# Reading a nanobody interface through its mutations: a DUF4926 target

The starting design was a 118-residue nanobody (VHH) modelled against a DUF4926 domain-containing protein from Alphaproteobacteria. Every structure and binding effect below is a computed estimate, plausible perhaps, but never measured.

Target: MTERPVNEGERTATDAEGQMLREWDGVVLVRALKATAPGNCDAPPDEIPAGTRATAITLLDPERGLFDLECYLDAAGETYAFAHGVGADVRVVERIEDKKAVEI

Starting nanobody: EVQLVESGGGLVQPGRSLTLSCAASGFTVSNYHMGWYRQAPGKQRELVAAISIRGTYYADSVKGRFTISRDNAKNSIYLQMNSLRPEDTALYYCARGPGRGFFGPIVWGQGTQVTVSS

Here is the predicted structure of the unmutated complex.
């Protein structure tokens, strides 16, 4: 019988391009998603459009690969709303661990 | 002018605790990912903890021992460091903005030294 070690607490899915999608990855929506919560926007759109930048904050349902997405509604990232999405809804563009220090 | 000012570092014995503070000015901390990095002698700066609106991130080496938090009224973030070990010895930096919106440079404070030694 072959055993493979499994990291306890590993939380992943696969994005639209076959990349691993992990909690706290920076992503871009590849399709519009329904907003599930307003964030700090008084009147968030009903749908958050494709191309929106987001962070995959929390894996809500590991069997579905469903994530809570913190979606940024302006270029400054100062207005945000939330959506739920699976890996097929996003493309990973940045890993949190790849954010290295820039010398001041 | 955007500024980050860390405080709370010091020399402590193993097993003890410290709280680091970071006071921000020139922007609202709750609108950005905020984080703590550390740099030990001879090593690259590494992310220790980060905080967003709904979530926190911790490096595996500090999970269960360190807690990041935010006080929006004081426009500040904190790092509670418990059960300190010699390998936690480093210069600790407060940082703004790793990856939010994929724009803007990371803003750094000057750092506060934490030394864990008998």
């Amino acid at each position: 019988m072959t055993e493979r070690p499994v990291n306890e607490g590993e939380r992943t899915a696969t994005d639209a391009e076959g990349q691993m999608l992990r909690e706290w990855d920076g992503v871009v929506l590849v399709r519009a998603l329904k907003a599930t919560a307003p964030g700090n926007c008084d009147a968030p759109p009903d749908e958050i459009p494709a191309g929106t930048r987001a962070t995959a904050i929390t894996l809500l349902d590991p069997e579905r690969g469903l994530f809570d997405l913190e979606c940024y509604l302006d270029a400054a990232g100062e207005t945000y709303a939330f959506a739920h999405g699976v890996g097929a809804d996003v493309r990973v563009v940045e890993r949190i661990e790849d954010k290295k220090a820039v010398e001041i | 002018e955007v500024q980050l000012v860390e405080s709370g570092g010091g020399l402590v014995q193993p097993g003890r605790s410290l709280t680091l503070s970071c006071a921000a000015s020139g922007f609202t901390v709750s609108n950005y990912h905020m984080g703590w990095y550390r740099q030990a002698p001879g090593k690259q700066r590494e992310l220790v903890a980060a905080i967003s609106i709904r979530g926190t991130y911790y490096a595996d080496s500090v999970k269960g021992r360190f807690t990041i938090s935010r006080d929006n009224a004081k426009n500040s973030i904190y790092l509670q460091m418990n059960s300190l070990r010699p390998e936690d010895t480093a210069l600790y930096y407060c940082a703004r903005g790793p990856g939010r919106g994929f724009f803007g440079p990371i803003v750094w404070g000057q750092g506060t030294q934490v030394t864990v030694s008998s």

Numbering is sequential along each chain and follows no antibody scheme. The binder gathered H33 of CDR1 and A50, S52 and Y57 of CDR2 around target W24. Binder I53 lay against target E70, Y80 and F82, while binder R54 formed a salt bridge with target D68. In CDR3, F102 rested on target G26, V27, R53 and V93.

Each candidate was made from, and compared with, the best design so far, called the parent.

## S52I and F102E

With S52I in CDR2 and F102E in CDR3, predicted affinity decreased. S52 had touched target W24, and F102 had covered the patch around target R53. The candidate could not be placed reliably, so its contacts are unknown. Crowding the tryptophan or putting a charge on a partly nonpolar patch could each have been responsible.

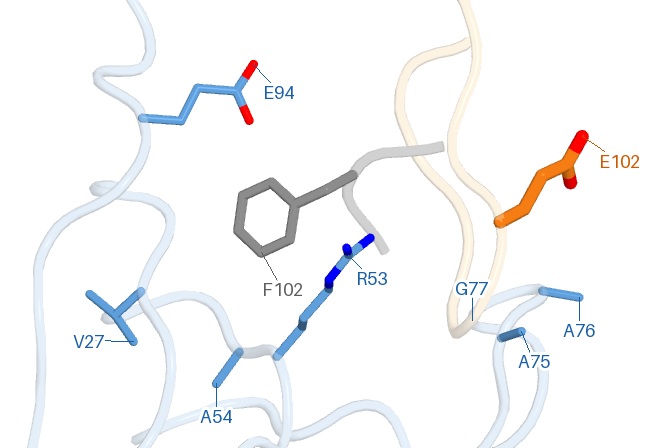
F102E overlaid on the parent's pose near target V27, R53 and E94, with the old side chain gray, the new one orange and target residues blue. The close-ups each come from a single predicted structure, whose polar contacts are dashed; the description keeps to bonds found in a majority of the models.

## T56I and G101F

The candidate carrying T56I in CDR2 and G101F in CDR3 ranked lower. T56 had only grazed target W24, whereas the G101 backbone had hydrogen-bonded to target R53. No dependable binding geometry emerged. Glycine allows backbone angles that phenylalanine disfavors, so a distorted CDR3 is one possibility.

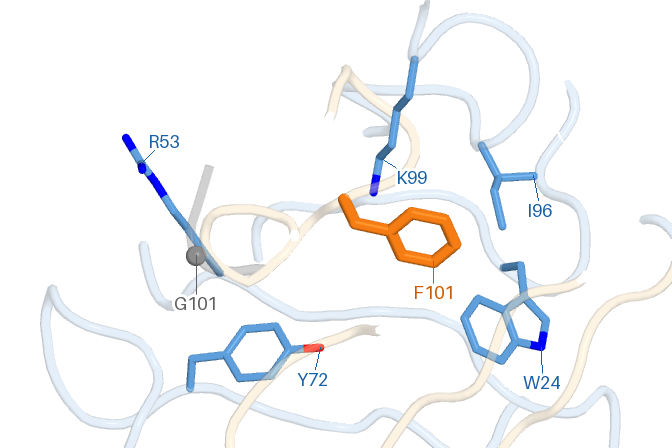
G101F overlaid on the parent's pose, with target R53, Y72 and K99.

## H33Y and Y57D

Combining H33Y and Y57D was expected to reduce affinity greatly. Binder H33 had hydrogen-bonded to target E70 and Y72, binder Y57 had leaned on target I96, and both had contacted target W24. The new arrangement was too uncertain to read, but the mutations may have disturbed the packing around that tryptophan.

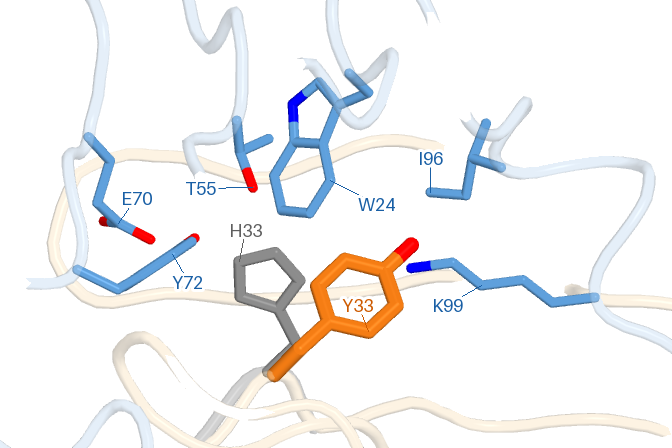
H33Y superimposed on the parent's pose beside target W24, E70 and Y72.

## R54L and Y57H

Two CDR2 mutations, R54L and Y57H, lowered predicted affinity. Leucine cannot replace the salt bridge from R54 to target D68, and histidine offers target W24 and I96 a smaller ring than tyrosine. Either loss might have mattered, though there was no trustworthy pose to check. The starting design remained the parent.

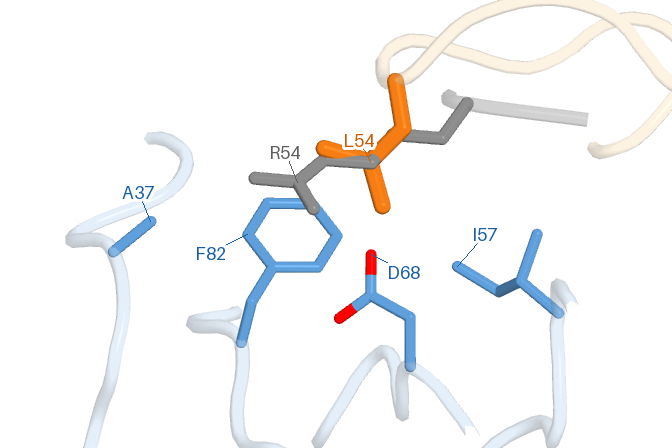
R54L with target I57, D68 and F82.

## H33Q and R100G

Predicted affinity increased with H33Q in CDR1 and R100G in CDR3. Glutamine, a flexible donor and acceptor, kept the hydrogen bonds to target E70 and Y72 and the contact with W24. R100 had merely brushed target G77, but the G100 backbone bonded to target T55 and K99, perhaps because the loop could approach more closely. The binder shifted, and its I53 lost contact with target E70. Both mutations were carried forward.

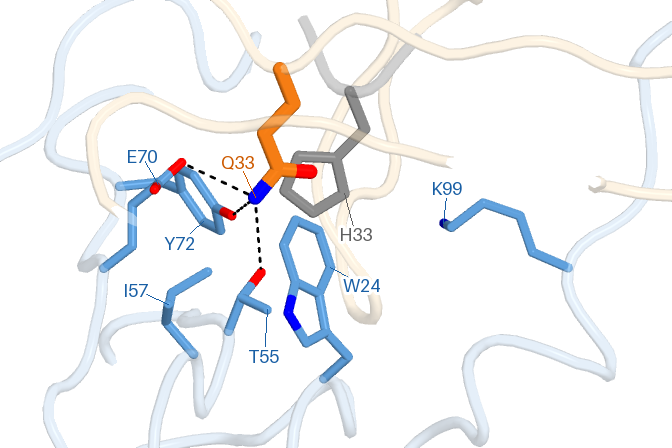
H33Q among target W24, T55, E70 and Y72.

## G97L and I106S

G97L and I106S, near opposite ends of CDR3, were together expected to enhance affinity. G97 had lacked a stable partner, while leucine settled against target K99, whose long aliphatic stem can suit a nonpolar neighbor. S106 gave up a marginal contact with target K100.

The pose moved again. The binder's S30 backbone gained a hydrogen bond to target Y80, while binder Q33 lost its bond to E70, G100 its bond to K99, and F103 its packing against R53. This candidate became the parent.

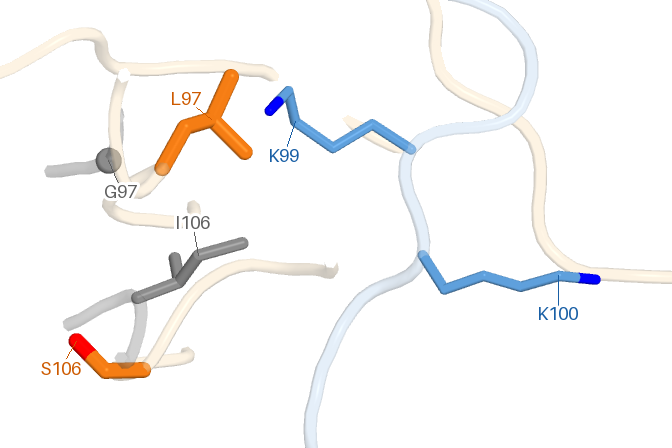
G97L and I106S near target K99 and K100.

## G55F and V107D

Adding G55F in CDR2 and V107D in CDR3 gave a candidate that ranked far lower. G55 had skimmed target W24 and I57. Phenylalanine reached target I57 and T58, but the backbone bonds from binder T56 to target W24 and from binder S30 to target Y80 disappeared, despite gains elsewhere. The ring may have displaced CDR2. Position 107 made no lasting target contact with either side chain, although an effect on the binder's fold cannot be excluded.

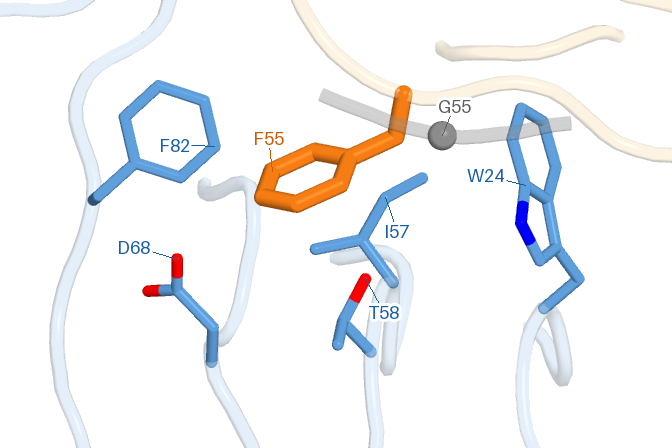
G55F beside target W24, I57 and T58.

## I53A, L97R and P98G

I53A in CDR2, with L97R and P98G in CDR3, left predicted affinity about the same. A53 retained target Y80 but let go of F82, position 97 moved from target K99 to I96, and G98 lost proline's backbone bond to K99. New contacts from binder G100 to target Y72 and from binder F102 to target G26 may have compensated. The parent was kept.

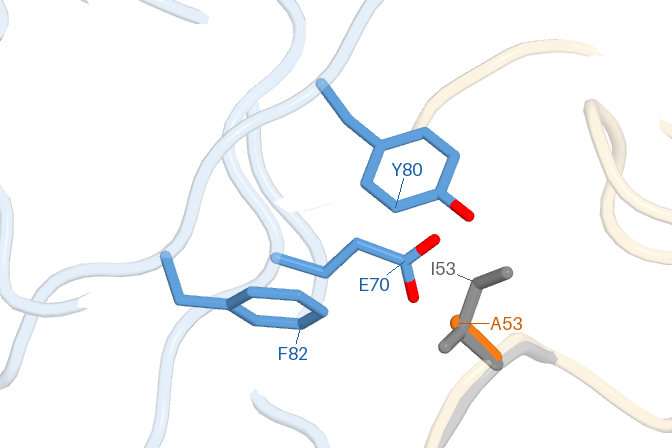
I53A with target E70, Y80 and F82.

## G100Y and G104S

Replacing two CDR3 glycines through G100Y and G104S decreased predicted affinity. Tyrosine lay against target R53 and Y72 and hydrogen-bonded to R53, but glycine's backbone bond to target T55 was gone. Binder S30 and S52 also lost hydrogen bonds, although Q33 regained one. Position 104 stayed peripheral. The close backbone approach may have been worth more than the added ring.

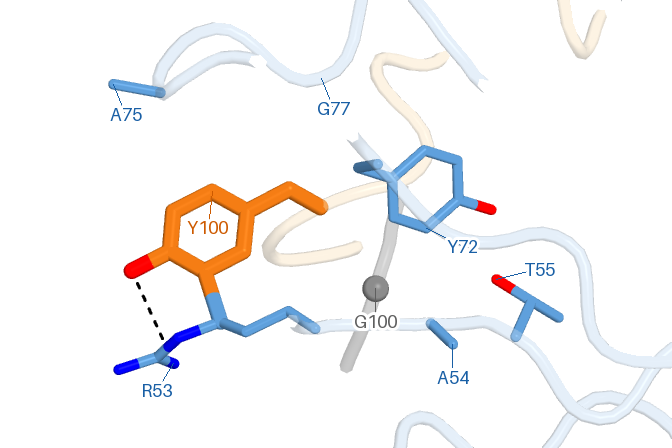
G100Y near target R53, T55 and Y72.

## G55R, G104Y and V107M

Predicted affinity fell sharply with G55R, G104Y and V107M. Where glycine had hardly reached the target, R55 made a salt bridge to E23, hydrogen-bonded to I57 and T58, and lay against W24. Binder Y104 met target V102, and M107 found no regular partner. These gains do not explain the result. The lost hydrogen bonds from binder S30 to target Y80 and from binder S52 to target E70 suggest a poorer fit nearby.

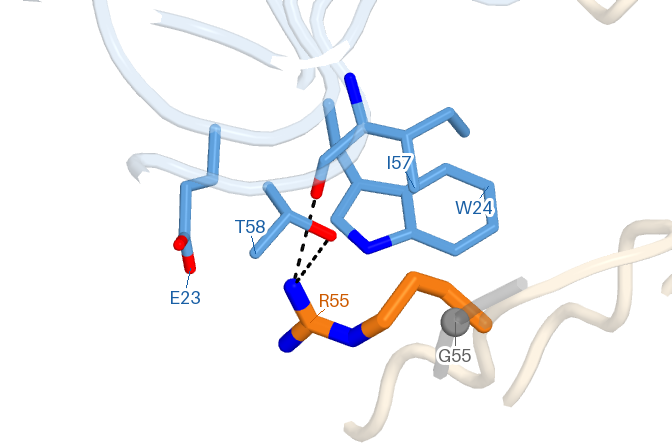
G55R with target E23, W24, I57 and T58.

## I53A, G55A and S106I

The combination of I53A, G55A and S106I ranked higher. A53 again kept target Y80 and released F82. The methyl of A55 turned a glancing approach into packing against target W24 and I57, and the restored I106 contacted target K99, which serine had not.

Hydrogen bonds formed from binder Q33 to target E70 and from the binder's G99 and G100 backbones to target K99 and Y72, respectively, while binder S52 lost its bond to E70. Modest nonpolar additions plausibly filled space without pushing the loops away. All three mutations entered the new parent.

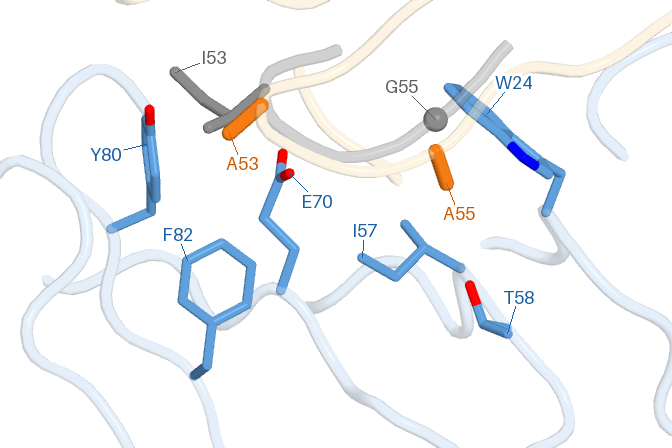
I53A and G55A facing target W24, I57, Y80 and F82.

## P98V and G100K

A large decrease in predicted affinity followed P98V and G100K in CDR3. The P98 backbone had bonded to target K99, and that of G100 to target T55 and Y72. Valine now scarcely reached target A76 and G77, and lysine rested on A75 and A76. Binder G99 and G101 lost their backbone bonds too, suggesting that the whole turn had changed shape.

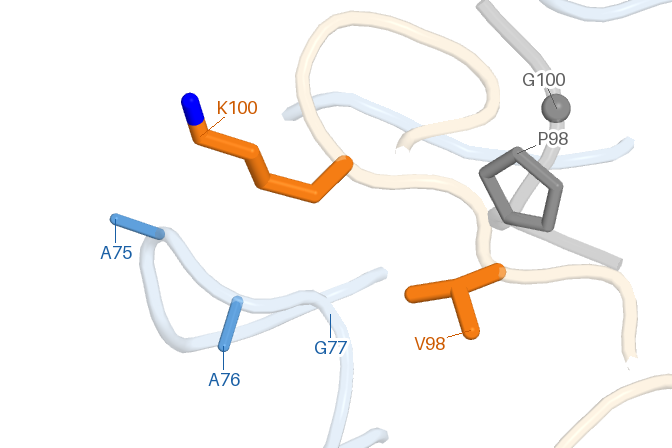
P98V and G100K near target A75, A76 and G77, with the parent overlaid on the new pose.

## A53W and A55L

Enlarging two CDR2 alanines with A53W and A55L was expected to reduce affinity substantially. W53 added target F82 to its contact with Y80, and L55 added target E23 to W24 and I57. However, binder R54 came off F82, and binder S30 lost its bond to Y80. The extra bulk probably interfered with neighboring contacts.

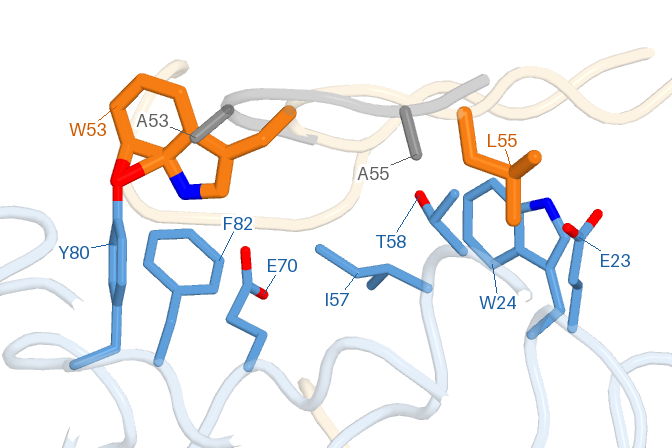
A53W and A55L with target E23, W24, Y80 and F82.

## Y32F, G99F and F103W

With Y32F in CDR1 and G99F and F103W in CDR3, the candidate ranked much lower. Lacking the hydroxyl, F32 touched target E78 without hydrogen-bonding to it. F99 traded its backbone bond to target K99 for one to G77 and spread over R53, Y72 and the A75–G77 loop. Position 103 moved from target E94 to G26, R53 and V93. Binder P98 and G100 also lost backbone bonds, so the new aromatic packing seems to have come at the expense of the loop's polar fit.

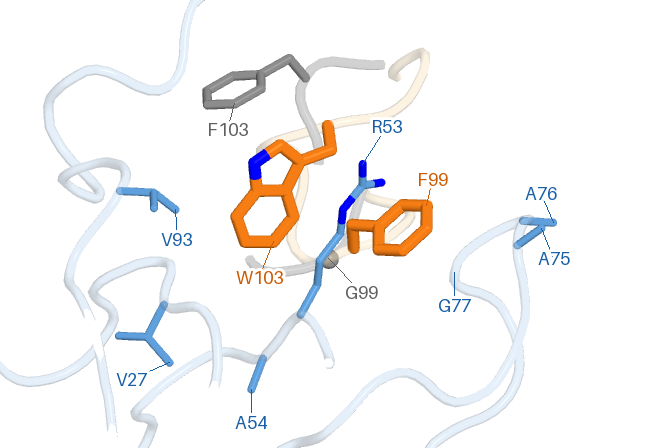
G99F and F103W around target R53, A76, G77 and V93.

## Y57N and F102D

Y57N and F102D were expected to reduce affinity. N57 kept target W24 but no longer reached I96. In this parent, F102 had covered target R53, Y72, A76 and G77, whereas aspartate only grazed R53 and E94. It formed no salt bridge with the arginine. Together with the F102E candidate, this suggests that the patch suited a ring better than an acid, though neither mutation was tested alone.

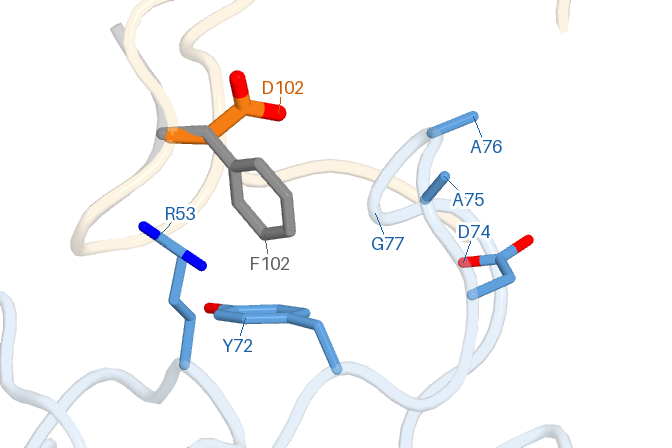
F102D beside target R53, Y72, A76 and G77.

## A50W, Y57W and G101Q

Predicted affinity dropped steeply with A50W, Y57W and G101Q. Both tryptophans kept contact with target W24, with W50 extending to I96 and K99 and W57 exchanging I96 for K100. Q101 lost glycine's backbone bond to target E94. The binder changed position, bringing framework Q44 and R45 onto the target's C-terminal tail while its T56 and P98 lost backbone bonds. The larger side chains may not have fitted the parent's arrangement.

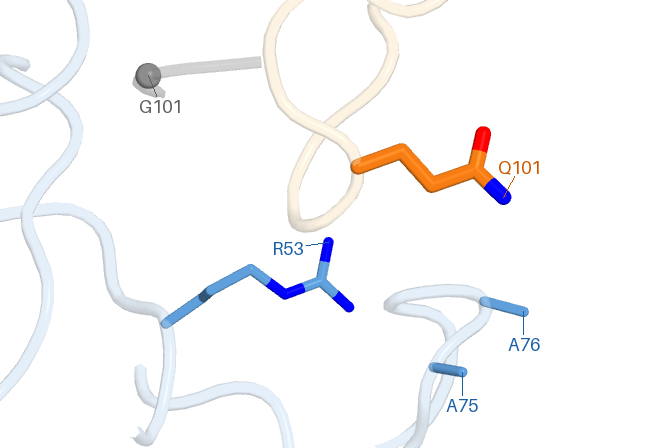
G101Q near target R53, A75 and A76, with the parent superimposed on the new pose.

## S30L, A55I and G99E

The candidate bearing S30L, A55I and G99E, one in each CDR, ranked far lower. L30 preserved the backbone bond to target Y80, and I55 added target E23 to its contacts. E99 replaced the backbone bond to target K99 with a hydrogen bond to Y72, bringing its negative charge close to target E70. Binder Q33 lost its bond to E70, and binder G100 its bond to Y72. Charge repulsion is a plausible cause, possibly alongside bulk at 55.

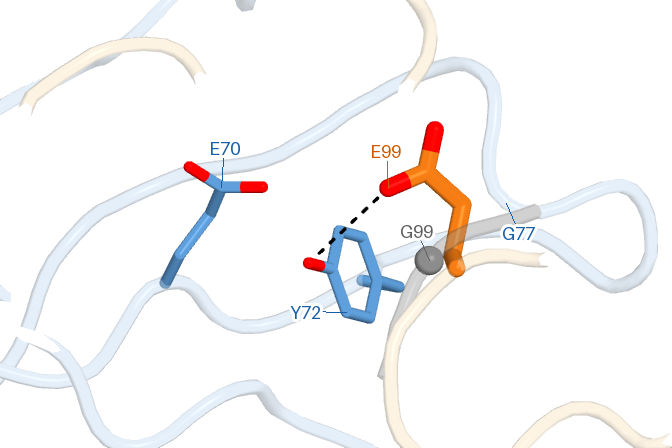
G99E with target E70, Y72 and G77.

## The best design and what the target favors

The best design was the parent established by I53A, G55A and S106I. It differed from the start by H33Q, I53A, G55A, G97L and R100G, ranked far higher, and had a confidently predicted interface.

Final nanobody: EVQLVESGGGLVQPGRSLTLSCAASGFTVSNYQMGWYRQAPGKQRELVAAISARATYYADSVKGRFTISRDNAKNSIYLQMNSLRPEDTALYYCARLPGGGFFGPIVWGQGTQVTVSS

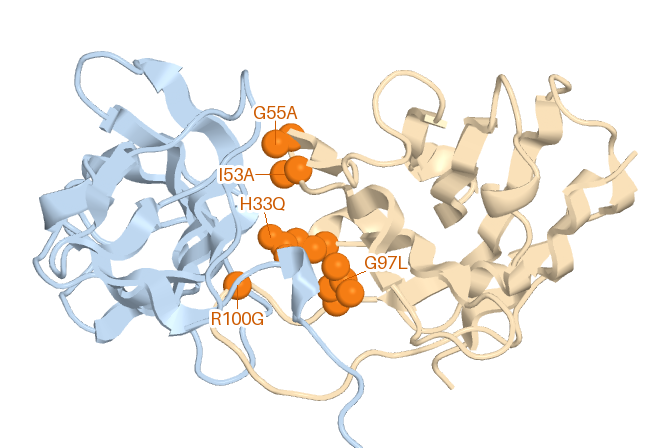
The final complex, with the target pale blue, the binder pale orange and side chains that differ from the start as orange spheres.

Because mutations always came in groups, preferences at single positions are inferences. The predictions favored surrounding target W24 with small binder residues at 50, 52 and 55 and a tyrosine at 57. Binder Q33 supplied neutral hydrogen bonding to target T55, E70 and Y72, Y32 offered a hydroxyl to target E78, and R54 paired with target D68. Alanine was enough at binder position 53.

In CDR3, the predictions favored P98 followed by glycines at 99 to 101, whose backbone bonded to target T55, Y72, E94 and K99. Around that turn, they favored aliphatic side chains at 97 and 106 against target K99, and phenylalanine at 102 against target R53 and Y72.

They argued against anything larger than alanine at binder position 55, large side chains in the glycine turn, and acids at 99 or 102. Bulky residues often gained contacts of their own while backbone hydrogen bonds vanished elsewhere, so the favored binder was one whose loops could lie close to the target.